Scientist: The target is a cyclophilin-like domain-containing protein from the Terrabacteria group.

Target sequence: MADTMRLMIGEKEVPVTWEDNPSVDALRTLCPLTIQMSMYGGFEQVGALGQNIVRDDKQTTTNYGDIVLYSGNQIVIFYGSNSWAYTKLGHVDLSQQDMRDLLGGGDVSITLQ

Starting minibinder sequence: QLRRLTRRERRRIRRILRRGLRRIGRLAARYPGDEEYQLMHQSAQDNFDLIRNARTDEDFRGYATVFYDRLVIPLQ

Predicted starting complex, target first:
Amino acid sequence: MADTMRLMIGEKEVPVTWEDNPSVDALRTLCPLTIQMSMYGGFEQVGALGQNIVRDDKQTTTNYGDIVLYSGNQIVIFYGSNSWAYTKLGHVDLSQQDMRDLLGGGDVSITLQ
Amino acid sequence: QLRRLTRRERRRIRRILRRGLRRIGRLAARYPGDEEYQLMHQSAQDNFDLIRNARTDEDFRGYATVFYDRLVIPLQ
Repeated sequence: MADTMRLMIGEKEVPVTWEDNPSVDALRTLCPLTIQMSMYGGFEQVGALGQNIVRDDKQTTTNYGDIVLYSGNQIVIFYGSNSWAYTKLGHVDLSQQDMRDLLGGGDVSITLQ
Repeated sequence: QLRRLTRRERRRIRRILRRGLRRIGRLAARYPGDEEYQLMHQSAQDNFDLIRNARTDEDFRGYATVFYDRLVIPLQ
């Protein structure tokens, strides 16, 4: 509750299971945070944090719903899949169709709070 | 509204991206203890396979854009 970070995609709160790692801890210290996202690659939306936070990158093949940190300074949320070095942050617990509906139709803003 | 890519355009794009793949491969071989280069090389290999196997122009463009931005540009 007090240490649960909420994610809004546009105006919709979505259920998230967050990882327990220093990168998520660092992200919590930045809340409340609104990030402008852009559709990118056809499988994801990407938004800049505006700063670098701690990362522990691993080769990762993502799945829809995954929330990752790219390069220590970008939040990425998937409605498809690719394979890059990421730090896993969490997972949006929605269906693939719901993720496509939320992220696949145009750039959104997100809020972490 | 995206126009269909010609066969020559896809070949030219793949050629540019393959040069980036070879460059990160050389860096990873030269610096085997550099974990960032190892991860970049593995990611580049996986994503180049996605580009080669893309079934639609939309998928091709998406994979190629990510590859160019995340590998080719940073290594320039």

Colleague: All structures and binding changes here are computed, not measured.

Scientist: Does S43->Q in the binder improve complementarity with the target?

Colleague: No, predicted binding worsens. Binder S43, in helix 2, hydrogen-bonds to target Q59 and the A85 backbone while resting against W84. Glutamine may be too long for that space, though the variant cannot be placed reliably.

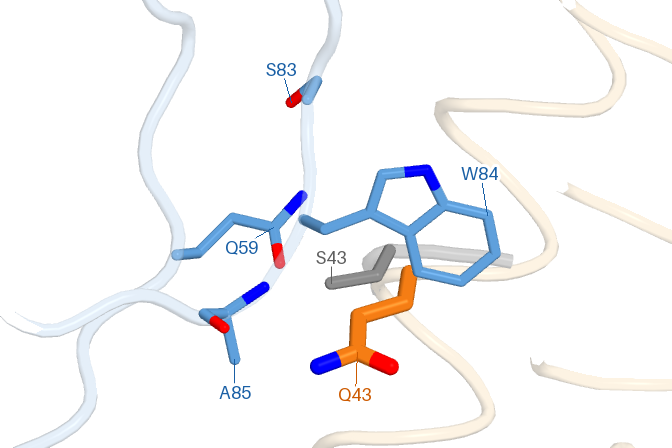
S43->Q near target Q59, W84 and A85, with the old side chain gray, the new one orange and target residues blue. Each close-up shows one of several predicted models, with close polar atoms joined by dashes; the discussion ignores those that don't recur across predictions.

Scientist: Does the R70->V substitution tend to improve or spoil binding?

Colleague: It spoils it badly in the prediction. Binder R70, in helix 3, forms a salt bridge with target E44, hydrogen-bonds to Y86 and lies against Y70 and W84. Valine has neither the charge nor the reach, and the binding mode becomes uncertain.

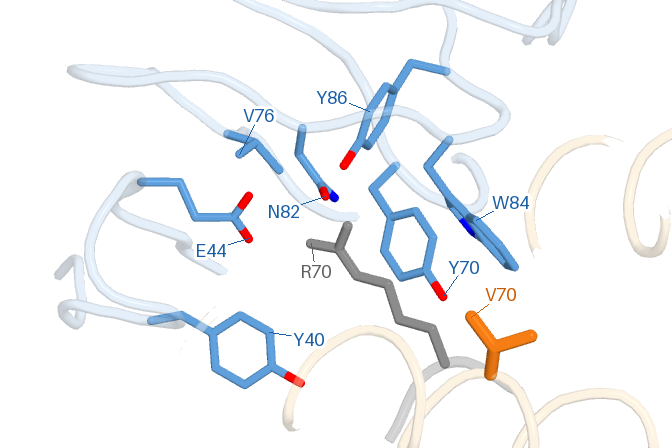
R70->V near target E44, Y70, W84 and Y86.

Scientist: Does D69->N favour binding or disfavour it?

Colleague: Neither, the model suggests. Binder D69, in helix 3, hydrogen-bonds to target Y40 and leans against it. Asparagine loses the packing but keeps the bond, which seems sufficient in this sequence.

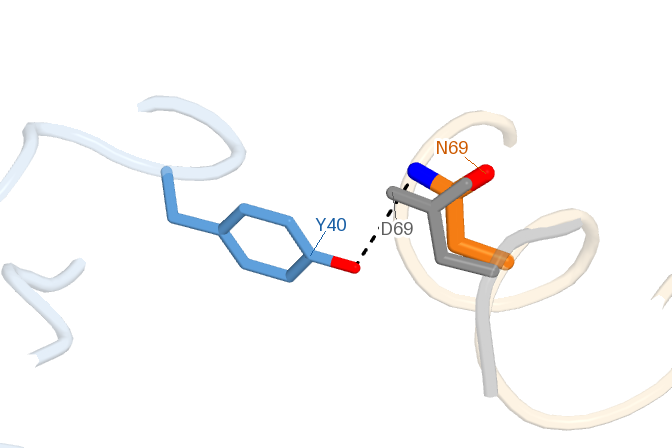
D69->N beside target Y40.

Scientist: Does binding get worse or better with S43->N?

Colleague: Worse, by the prediction, with no dependable pose. Asparagine is shorter than glutamine and can hydrogen-bond, yet still outsizes serine. I infer that the spot beside target W84 and A85 suits a small side chain.

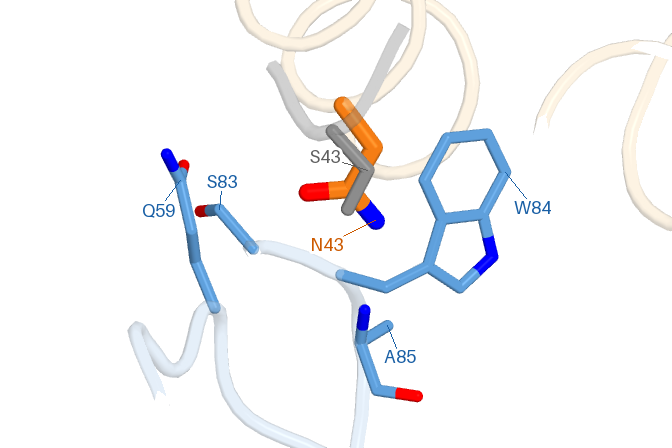
S43->N near target Q59, W84 and A85.

Scientist: Does R70->N push affinity up or down?

Colleague: Down, computationally, and the placement is unclear. Asparagine is polar but short and neutral, so it cannot replace arginine's salt bridge to target E44.

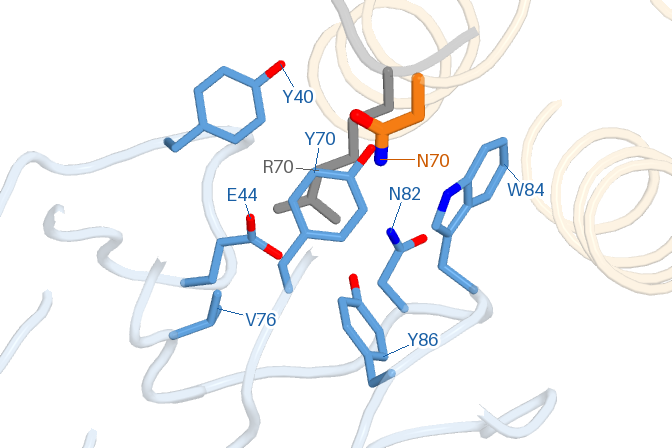
R70->N near target E44, Y70, W84 and Y86.

Scientist: Describe the consequence of R70->I.

Colleague: A steep predicted decline. No trustworthy pose emerges. Isoleucine offers the target's aromatic rings more hydrocarbon than valine does, but nothing to pair with E44 or Y86.

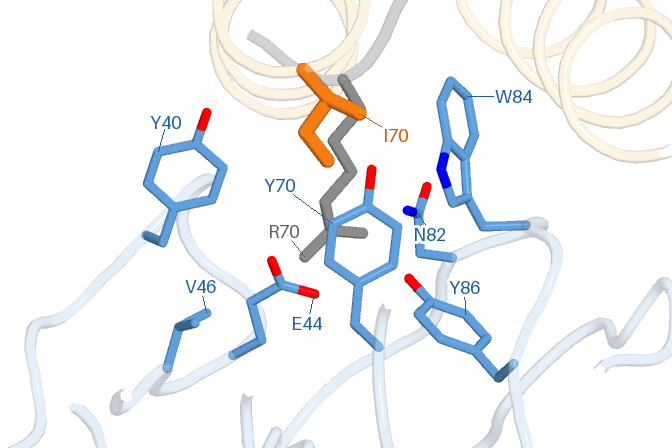
R70->I near target E44, Y70, W84 and Y86.

Scientist: Does R70->Q make for a better fit?

Colleague: No, modelled binding worsens, and the arrangement is again uncertain. Glutamine, like asparagine, costs less than valine or isoleucine. That suggests polarity helps near target E44 and Y86, without making up for arginine's charge and length.

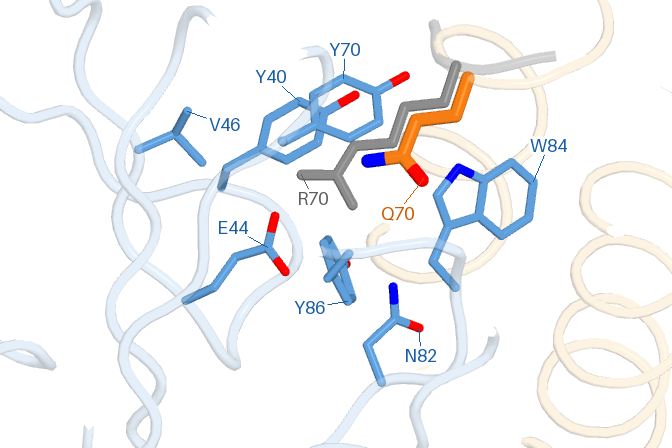
R70->Q near target E44, Y70, W84 and Y86.

Scientist: Would V66->M tend to help or harm binding?

Colleague: It seems to do neither in the model. Binder V66, in helix 3, touches target Y40, and the longer methionine also reaches F43 and N82. Meanwhile, binder D59 loses contact with target F43, and binder D69 stops packing against target Y40. The gains and losses may cancel.

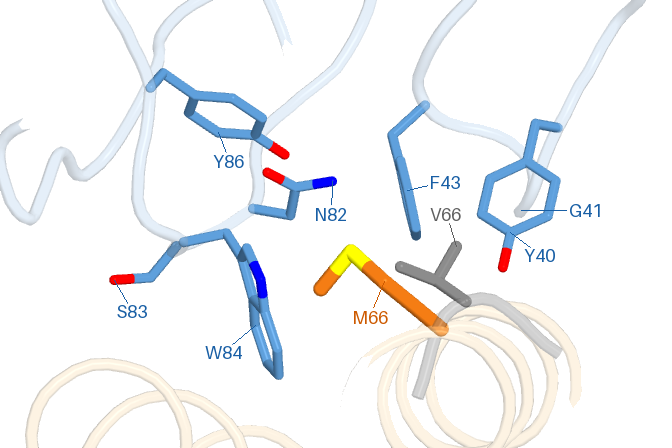
V66->M near target Y40, F43 and N82.

Scientist: Is T65->M favourable or unfavourable?

Colleague: Neither, as predicted here. Threonine and methionine at this helix 3 position both rest against target Y40, so the extra length finds no new partner.

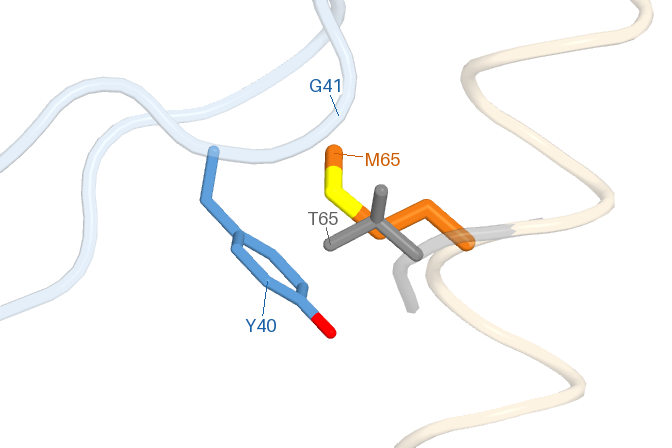
T65->M near target Y40 and G41.

Scientist: Is binding better or worse with L71->D?

Colleague: Worse, the model says, and it cannot settle on a pose. Binder L71, in helix 3, covers part of target W84. Aspartate would put a charge against that largely nonpolar ring, probably a poor exchange.

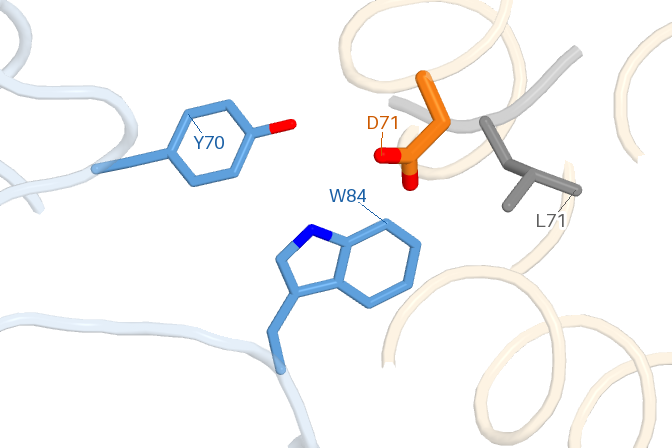
L71->D near target Y70 and W84.

Scientist: Which way does N47->L move affinity?

Colleague: Up, by a large predicted margin. Binder N47, in helix 2, hydrogen-bonds to the backbone of target S83 and touches W84. Leucine gives up that bond but keeps the ring contact. Binder A44 now meets target W84 too, while binder S43 loses its bond to target Q59. A more hydrophobic surface around the tryptophan plausibly outweighs the lost bonds. This variant becomes the parent sequence.

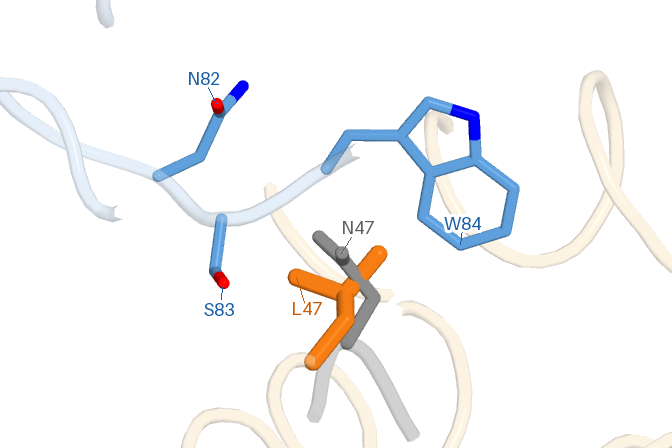
N47->L near target N82, S83 and W84.

Scientist: In brief, what follows from Y63->S?

Colleague: A sharp computed decline. In the new parent sequence, binder Y63 in helix 3 lies against target F43 and N82. Serine only grazes G41 and F43, and binder A44 loses its contact with target W84. The large ring probably helps seat the binder.

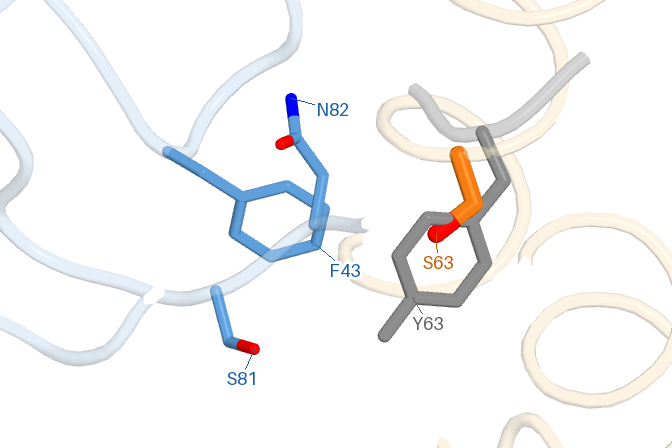
Y63->S near target F43, S81 and N82.

Scientist: Does L71->H improve complementarity?

Colleague: No, predicted binding falls greatly, with no reliable placement. Histidine can stack with aromatic rings, but it is more polar than leucine and differently shaped. Together with aspartate, it suggests that target W84 prefers a nonpolar neighbour here.

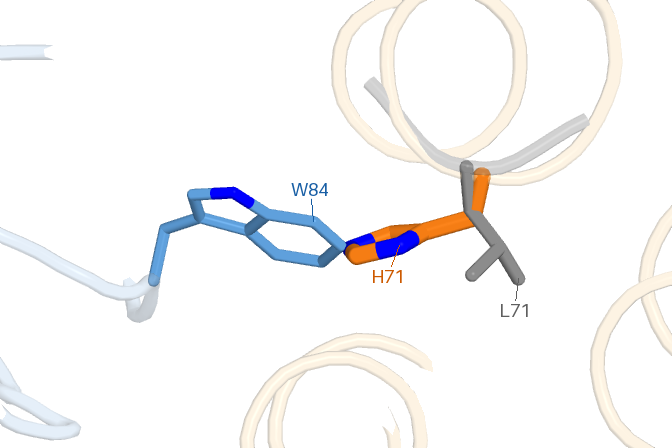
L71->H near target W84, with the variant laid onto the parent sequence's pose.

Scientist: Does L39->E tend to strengthen or weaken binding?

Colleague: It weakens it greatly in the model, leaving the pose in doubt. Binder L39, in helix 2, nestles against target D57, K58, Q59 and A85. Glutamate might pair with K58, but it would also bring negative charge near D57 and remove leucine's hydrophobic surface.

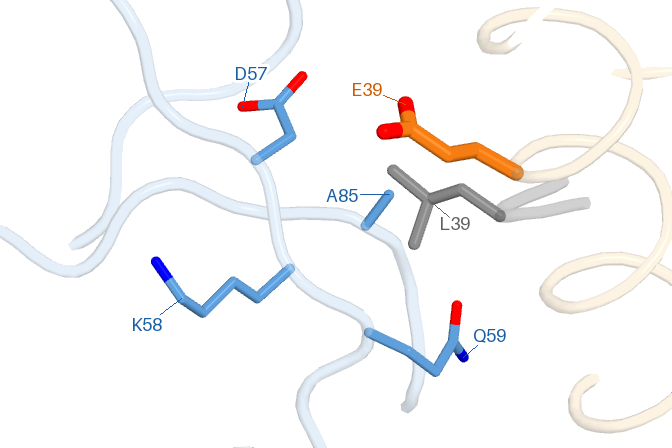
L39->E near target D57, K58, Q59 and A85.

Scientist: With leucine now at binder position 47, does D69->N favour or disfavour binding?

Colleague: It strongly disfavours it in this prediction. As before, asparagine keeps the hydrogen bond to target Y40 and loses the packing, so the contacts do not explain the difference. A substitution tolerated in one parent sequence can be costly in another.

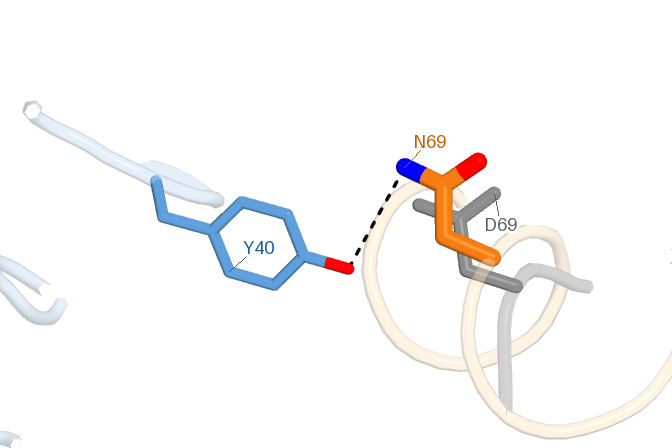
D69->N beside target Y40.

Scientist: Does binding get worse or better with L39->I?

Colleague: Much worse, by the prediction. Isoleucine retains the contact with target A85 but loses D57, K58 and Q59. It matches leucine in size and branches closer to the backbone, so shape appears to matter as well as hydrophobicity.

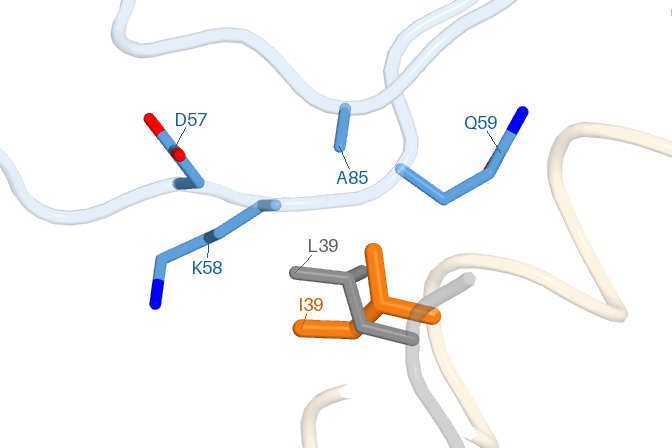
L39->I near target D57, K58, Q59 and A85.

Scientist: Does D46->G send affinity up or down?

Colleague: Up, in the model. Binder D46, in helix 2, hydrogen-bonds to target Q59 and sits against it, whereas glycine only brushes Q59 and S83. Elsewhere, binder L50 gains contact with target S83, and binder Y63 trades target N82 for S81, hydrogen-bonding to its backbone. Binder T65 leaves target Y40. Glycine usually destabilises helices, but removing the side chain may let the binder settle more favourably. This becomes the parent sequence.

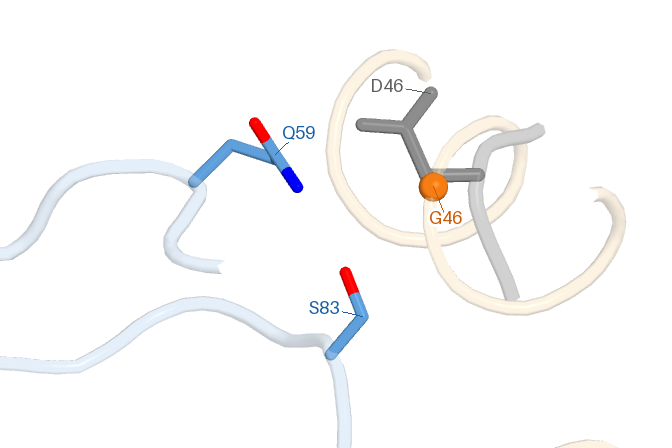
D46->G near target Q59 and S83.

Scientist: How would you sum up R70->L?

Colleague: A large predicted decline, without a credible pose. In the parent sequence, arginine pairs with target E44, hydrogen-bonds to Y70 and Y86, and lies against Y70 and W84. Leucine could offer packing but none of the polar bonds, which likely explains why it fares like valine and isoleucine.

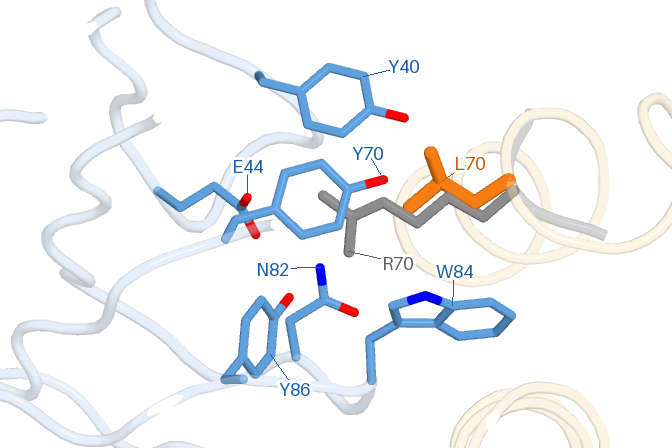
R70->L near target E44, Y70, W84 and Y86, with the variant laid onto the parent sequence's pose.

Scientist: Which design comes out best overall?

Colleague: The one carrying N47->L and D46->G. It is predicted to bind far better than the starting design, and its interface is modelled with confidence.

Final sequence: QLRRLTRRERRRIRRILRRGLRRIGRLAARYPGDEEYQLMHQSAQGLFDLIRNARTDEDFRGYATVFYDRLVIPLQ

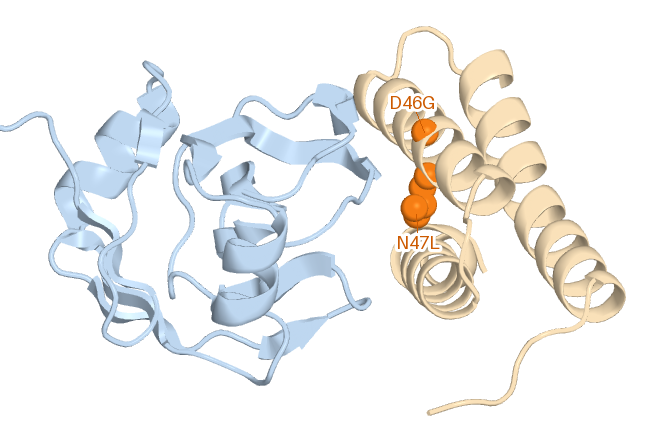
The whole final complex, with the target pale blue, the binder pale orange and the side chains that differ from the start as orange spheres.

Scientist: What does this target want from a binder?

Colleague: The predictions favour mostly nonpolar cover for target W84, supplied by binder L47 and L71 with A44 and a small S43, which also bonds to the target's A85 backbone. They favour arginine at binder 70 to span target E44, Y70, W84 and Y86, leucine at binder 39 for target D57, K58, Q59 and A85, and tyrosine at binder 63 for target F43 and S81. Once L47 is present, glycine is preferred to aspartate at binder 46, and aspartate to asparagine at binder 69, beside target Y40. Methionine at binder 65 or 66 brings no predicted gain in the starting design.

On the binder, the predictions argue against enlarging S43, shrinking Y63, putting polar residues at 71, or swapping L39 for glutamate or even isoleucine. They also disfavour every replacement tried for R70, especially the hydrophobic ones.